The target is large ribosomal subunit protein bL21.

Target sequence: MYAIIESGGKQYKVQEGSAINVEKLDAEVGTTVEISKVLLVGNDGKVTVGTPVVEGSKVVAKILEHGKAKKVIAFRYKPKKHVRVKKGHRQPYTKIAIESISI

Starting nanobody, numbered sequentially along its chain: EVQLVESGGRLVRTGGSLRLSCAASGRTDSIDQMGWFRQAPGKEREVVAAIYGGGGTTWHADFVKGRFTISRDNAKNTVYLQMNSLKPEDTAVYYCAAADEGEYGALYDYWGQGTQVTVSS

Predicted starting complex, target first:
Amino acid sequence: MYAIIESGGKQYKVQEGSAINVEKLDAEVGTTVEISKVLLVGNDGKVTVGTPVVEGSKVVAKILEHGKAKKVIAFRYKPKKHVRVKKGHRQPYTKIAIESISI
Amino acid sequence: EVQLVESGGRLVRTGGSLRLSCAASGRTDSIDQMGWFRQAPGKEREVVAAIYGGGGTTWHADFVKGRFTISRDNAKNTVYLQMNSLKPEDTAVYYCAAADEGEYGALYDYWGQGTQVTVSS
């Protein structure tokens, strides 16, 4: 069984026991969150499509970590005198583990 | 194609220990997650533990936390499940599963044939 969820404006395909990096969530590591924006559920070849969400469904996920994705950084390799430090932006993310998908 | 072969399942006594192995072969360069699932007779398959990404972050179901440990040997493309303090309720067929790295998520698309673990009183 799998689901398509929406979080932070992005869509993710998930299954119980999988983990994904999603747009950062404001939740503590170790806590559980419910994701009710379930757009689709696939089970044993049957697909239930939400309009826009699948009513009565939810995905329970546990917060594993928060971090920032590695970004390509222009190198900081200038002679002293006129040093320019260029910093890349790292996209914030939250890694979640999918504990259950209920319909 | 990815092939998963479990081994190590057998009969053990309550309180005993057992290590399961899952060897992955084939096109494994895209595998991002591997996990262990189990199915007892007459019950639905349930996730036991998983290992994610190149960093090796692990997750364990609460009913095995402190007793089971998932680990990975990247050189051998092998994932292990160390099972300690085994109980009769741990009796099940244990399946190894793997998921490809996806841009937005992962499904367990590859499954092994299963290995039987029986825990006697």

All structures and binding outcomes here are computed predictions, not measurements.

## Candidate 1

With the starting nanobody as the template, what do Gly105→Ser, Leu107→Val and Tyr108→Arg do in its CDR3 loop?

Result: The score is about level, and the template stays. Val107 keeps the leucine's contact with target Lys13 but loses Val14 and Gln15. Arg108 also gives up Gln15, retaining a hydrogen bond to target Gly17 and adding one to Ser18. The binder shifts, and its Asp32 forms a salt bridge with target Lys95, perhaps offsetting the losses.

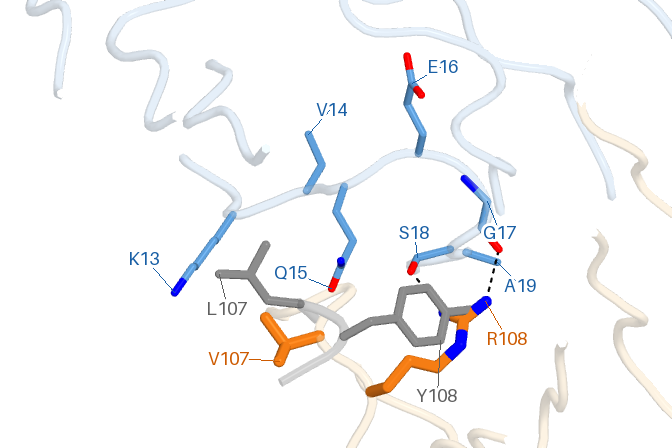
Tyr108→Arg and Leu107→Val beside target Lys13 through Ala19, with old side chains gray, new ones orange and target residues blue. These views use one predicted model apiece and draw its polar contacts as dashes; the text follows the consensus of the predictions, so the two can differ.

## Candidate 2

How does the binder fare with Gln33→Asp in CDR1, Tyr52→Asp in CDR2 and Tyr108→His in CDR3?

Result: It scores below the template. The original residues hydrogen-bond to a target strand's backbone, Gln33 at Ala19 and both tyrosines at Gly17. Shorter side chains may fail to reach it, but the candidate cannot be placed reliably, so its contacts are unknown.

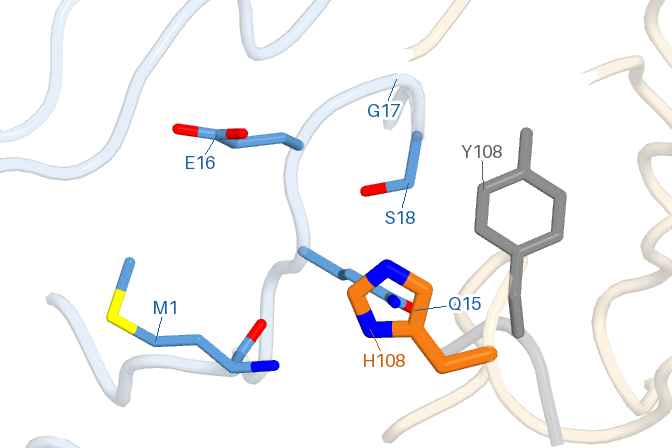
Tyr108→His, laid onto the template's pose, near target Gln15 through Ser18.

## Candidate 3

What does Leu107→Tyr do on its own?

Result: The score hardly moves, and leucine stays. The aromatic ring rests against target Lys13 but loses Val14 and Gln15. Binder Asp32 again pairs with target Lys95, which may compensate.

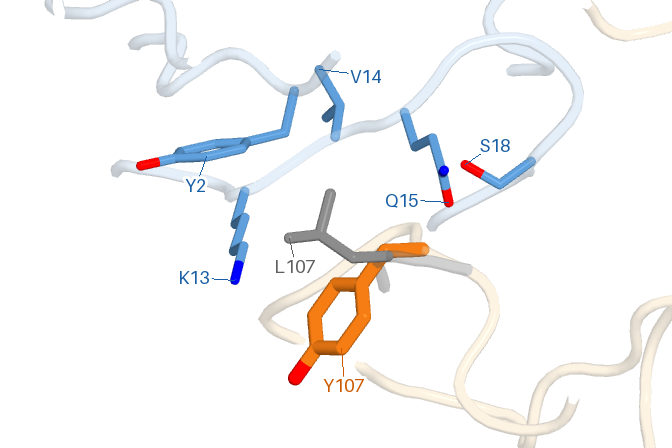
Leu107→Tyr beside target Tyr2, Lys13, Val14 and Gln15.

## Candidate 4

What follows from Ala50→Leu in CDR2, together with Gly105→Asp and Leu107→Asn?

Result: There is no clear predicted change, so none is kept. In a shifted pose, Leu50 presses against target Gly17, which alanine only grazes, and Asp105 hydrogen-bonds to the backbone of target Lys13. These additions may balance the loss at 107, where the polar asparagine makes no lasting contact.

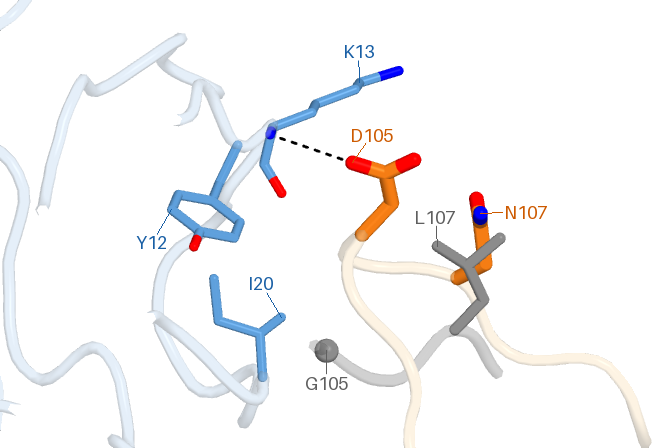
Leu107→Asn and Gly105→Asp near target Tyr12, Lys13 and Ile20, with the old binder laid onto the new pose.

## Candidate 5

What happens when Trp59→Ala removes a large ring from CDR2?

Result: The candidate roughly ties with the template, which stays. Tryptophan lies against target Ala97 and Glu99, whereas alanine holds neither. That contact appears dispensable here: touching the target is not the same as contributing much.

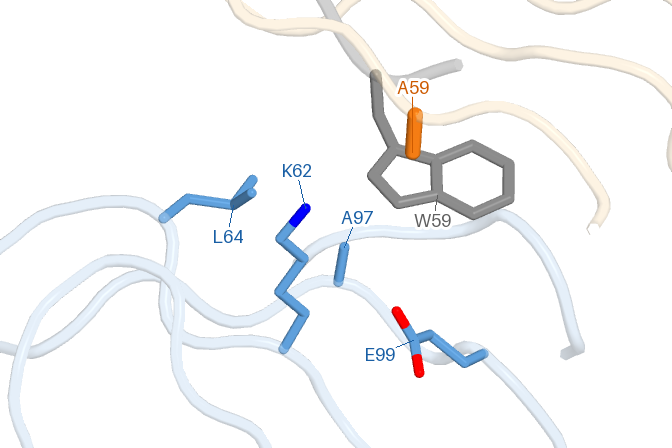
Trp59→Ala beside target Lys62, Leu64, Ala97 and Glu99.

## Candidate 6

Where do Gln33→Lys, Tyr104→Ala and Gly105→Leu take the design?

Result: It is inferior by the score. In the template, Gln33 bonds to the backbone of target Ala19, Tyr104 pairs backbones with target Lys13, and Gly105 brushes Lys13 and Ile20. Added charge or bulk might disturb this close approach, but there is no trustworthy structure to show it.

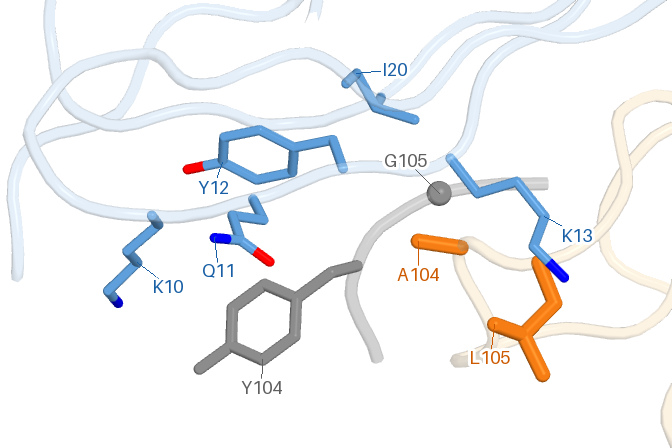
Tyr104→Ala and Gly105→Leu, laid onto the template's pose, near target Lys10 through Lys13 and Ile20.

## Candidate 7

How does Leu107→Ile, an exchange of isomers, compare?

Result: The predicted gain is large, and this becomes the template. Isoleucine meets the same target residues as leucine, Lys13, Val14 and Gln15, while binder Tyr52 now settles against target Gly17. Branching nearer the backbone may steady the loop, though the contacts do not explain so large an effect.

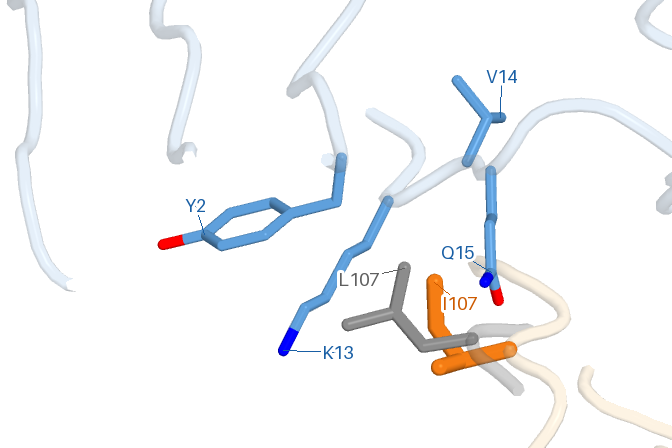
Leu107→Ile beside target Tyr2, Lys13, Val14 and Gln15.

## Candidate 8

What about Ala99→Val and Asp100→Leu, near the start of CDR3?

Result: The candidate scores above the template, and both replacements carry forward. Neither position holds a steady contact with the target, before or after. The more hydrophobic pair may influence the loop's shape, but the contacts offer no explanation.

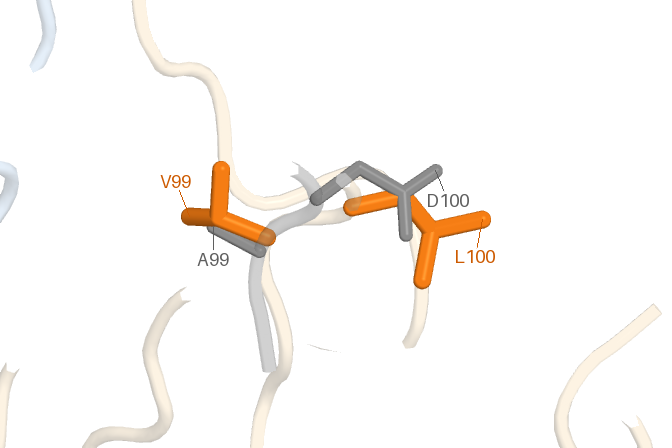
Asp100→Leu and Ala99→Val, with no target residue close enough to draw.

## Candidate 9

How do Tyr104→Gly, Ala106→Ser and Ile107→Leu work together?

Result: The modelled interface deteriorates, and the template stands. Gly104 loses the backbone hydrogen bond with target Lys13 and only skims Tyr12. Ser106 adds a bond to the backbone of target Ala19, and Leu107 keeps isoleucine's partners. Flexible glycine may loosen the backbone pairing, although undoing the earlier isoleucine replacement could also matter.

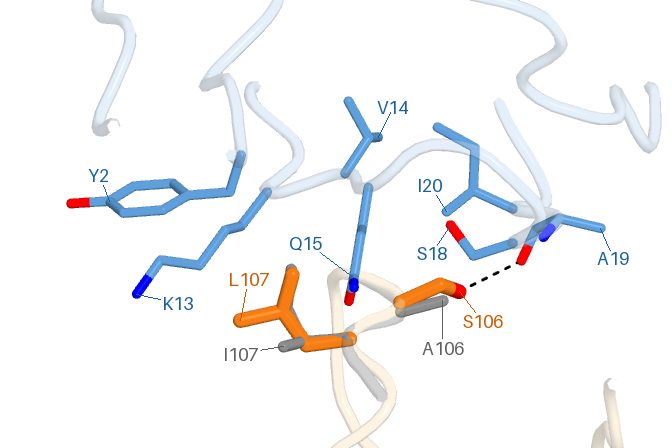
Ala106→Ser and Ile107→Leu near target Lys13 through Gln15 and Ser18 through Ile20.

## Candidate 10

What is the effect of Gln33→Leu with Trp59→Met?

Result: The candidate scores far below the template. There, Gln33 hydrogen-bonds to the backbone of target Ala19, and Trp59 to target Glu99. The new pose is uncertain, but leucine's side chain cannot make such a bond. Since an earlier template tolerates alanine at 59, suspicion falls on position 33, without proof.

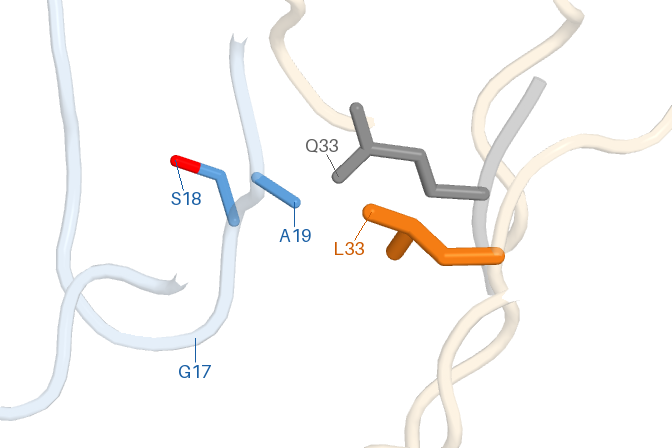
Gln33→Leu beside target Gly17, Ser18 and Ala19.

## Candidate 11

What if Tyr104→Gly is paired with Ile107→Glu?

Result: A large predicted loss follows. Glu107 forms a salt bridge with target Lys13, but isoleucine's packing is gone, as are the backbone bonds from binder 104 to target Lys13 and from binder Ala106 to target Ser18. A charge pair seems a poor exchange for that fit.

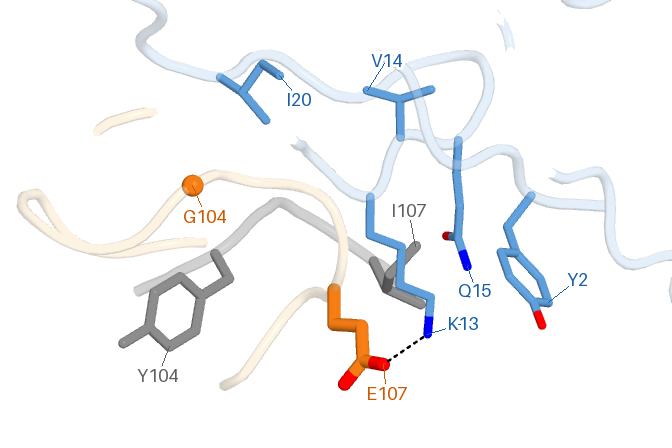
Ile107→Glu and Tyr104→Gly with target Tyr2, Lys13 through Gln15 and Ile20.

## Candidate 12

How does CDR3 respond to Gly102→Asp, Gly105→Ser and Ile107→Leu?

Result: The modelled interface improves, and all three enter the template. Asp102 has no stable target partner, and Ser105, like glycine, only grazes target Lys13 and Ile20. Leu107 trades target Gln15 for Tyr2, keeping Lys13 and Val14. Nearby, binder Tyr104 now lies against target Lys10 and Tyr12, and binder Ala106 against target Ile20. Replacing the glycines may stiffen the loop in a useful shape, but no single replacement can take the credit.

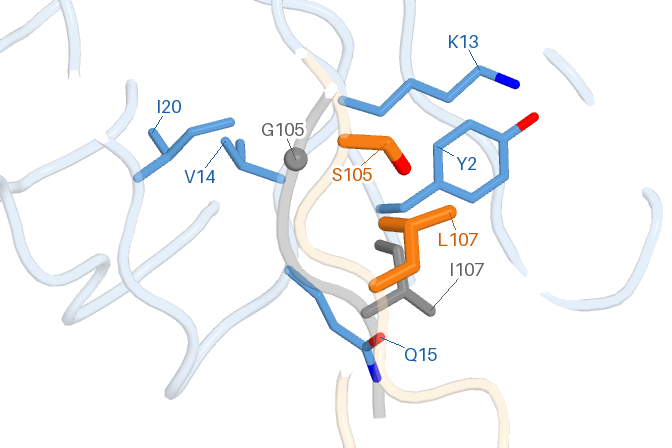
Ile107→Leu and Gly105→Ser near target Tyr2, Lys13 through Gln15 and Ile20.

## Candidate 13

What does Leu107→Trp do in this loop?

Result: It is far inferior by the score. Tryptophan keeps target Tyr2 and Lys13 but exchanges Val14 for Gln15. Binder Ala106 gains a backbone bond with target Gln15, while binder Tyr104 loses target Lys10. The bulky ring may displace the loop, though tyrosine's neutral showing in the starting design suggests that tolerance depends on ring size or context.

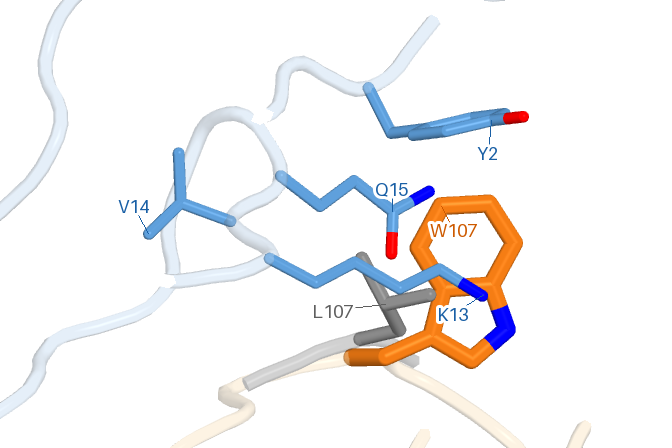
Leu107→Trp beside target Tyr2, Lys13, Val14 and Gln15.

## Candidate 14

Where do Ala50→Lys and Tyr108→Trp leave the binder?

Result: It falls far below the template in score, with no dependable pose. In the template, Ala50 sits at the edge of contact with target Gly17, and Tyr108 fits against Gln15, Gly17 and Ser18. A long charged chain could crowd this patch, and tryptophan lacks the hydroxyl that bonds to Gly17's backbone. Either could be responsible.

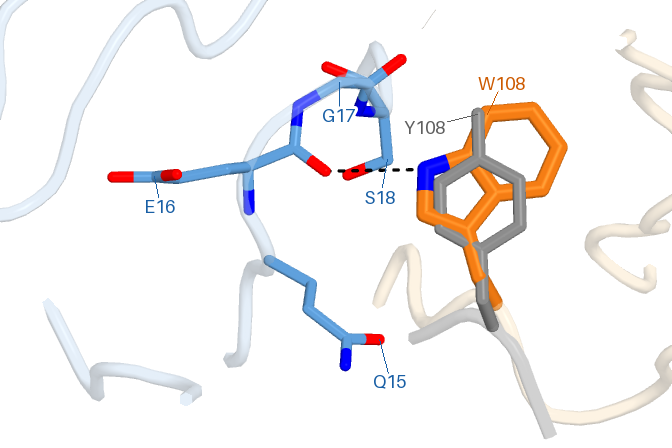
Tyr108→Trp beside target Gln15 through Ser18.

## Candidate 15

What happens with Leu107→Glu alone?

Result: The modelled interface deteriorates sharply. Leucine's packing against target Tyr2, Lys13 and Val14 shrinks to a glancing contact with Lys13. The binder shifts, bringing its framework Glu44 near the like-charged target Asp44. Binder Asp32 pairs with target Lys95 without rescuing the score. Despite its lysine, the patch facing 107 seems to prefer an uncharged partner.

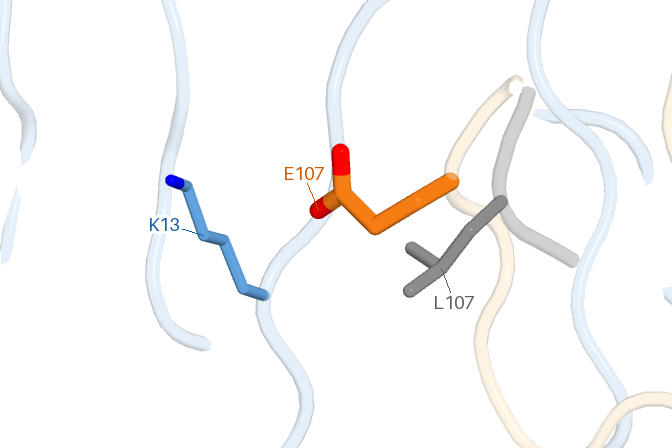
Leu107→Glu beside target Lys13, with the old binder laid onto the new pose.

## Candidate 16

What comes of Tyr52→Val with Ala106→Ser?

Result: The predicted loss is large. Val52 touches target Ala19 and Lys95 but forfeits tyrosine's hydrogen bond to Gly17 and its contacts with Ser18, Leu64 and Ala97. Ser106 adds hydrogen bonds to target Ser18 and Ala19. The missing ring is a plausible cause, yet both candidates carrying Ser106 lose, so serine may share the blame.

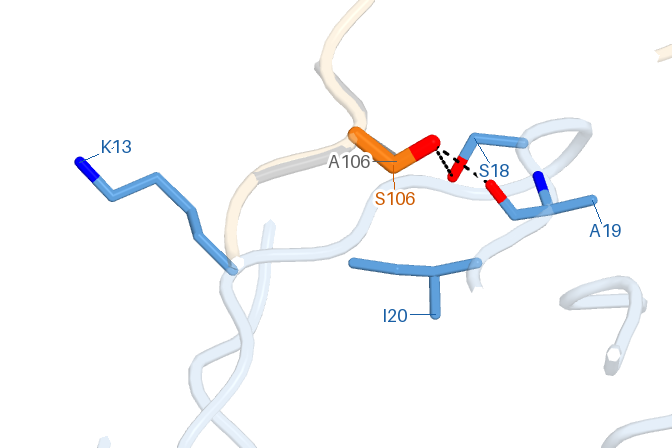
Ala106→Ser beside target Lys13, Ser18, Ala19 and Ile20.

## What the target wants

The best design is candidate 12, which scores far above the start. It carries Ala99→Val, Asp100→Leu, Gly102→Asp and Gly105→Ser, with position 107 back at leucine.

Final sequence: EVQLVESGGRLVRTGGSLRLSCAASGRTDSIDQMGWFRQAPGKEREVVAAIYGGGGTTWHADFVKGRFTISRDNAKNTVYLQMNSLKPEDTAVYYCAAVLEDEYSALYDYWGQGTQVTVSS

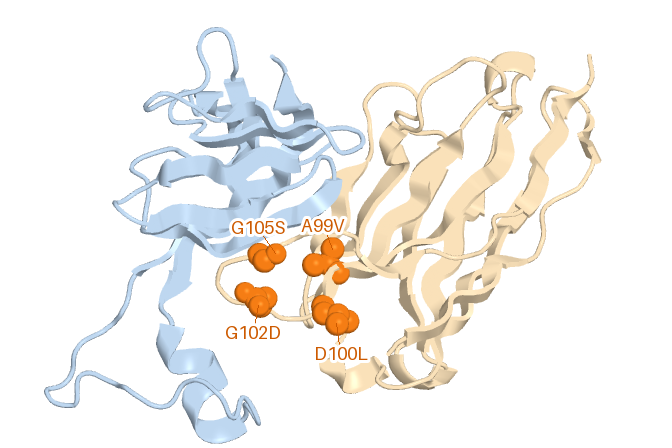
The final complex, with the target pale blue, the binder pale orange and side chains that differ from the start as orange spheres.

The predictions favor a binder that meets the target's backbone between Lys13 and Ala19. In the confidently modelled final interface, binder Tyr104 and Ala106 pair backbones with target Lys13, Tyr52 and Tyr108 bond to target Gly17, and Gln33 bonds to target Ala19. This argues for tyrosines at 52, 104 and 108, a neutral amide at 33 and a small side chain at 106, although these positions are only tested in combinations, one of which tolerates Arg108.

At binder 107, the predictions favor leucine or isoleucine against target Lys13 and Val14, while Trp59 looks less essential. They also favor Val99 with Leu100, and Asp102 with Ser105 and Leu107, possibly for shaping CDR3. They weigh against glutamate or tryptophan at 107, combinations that put glycine at 104, and giving up broad packing for an extra hydrogen bond or salt bridge.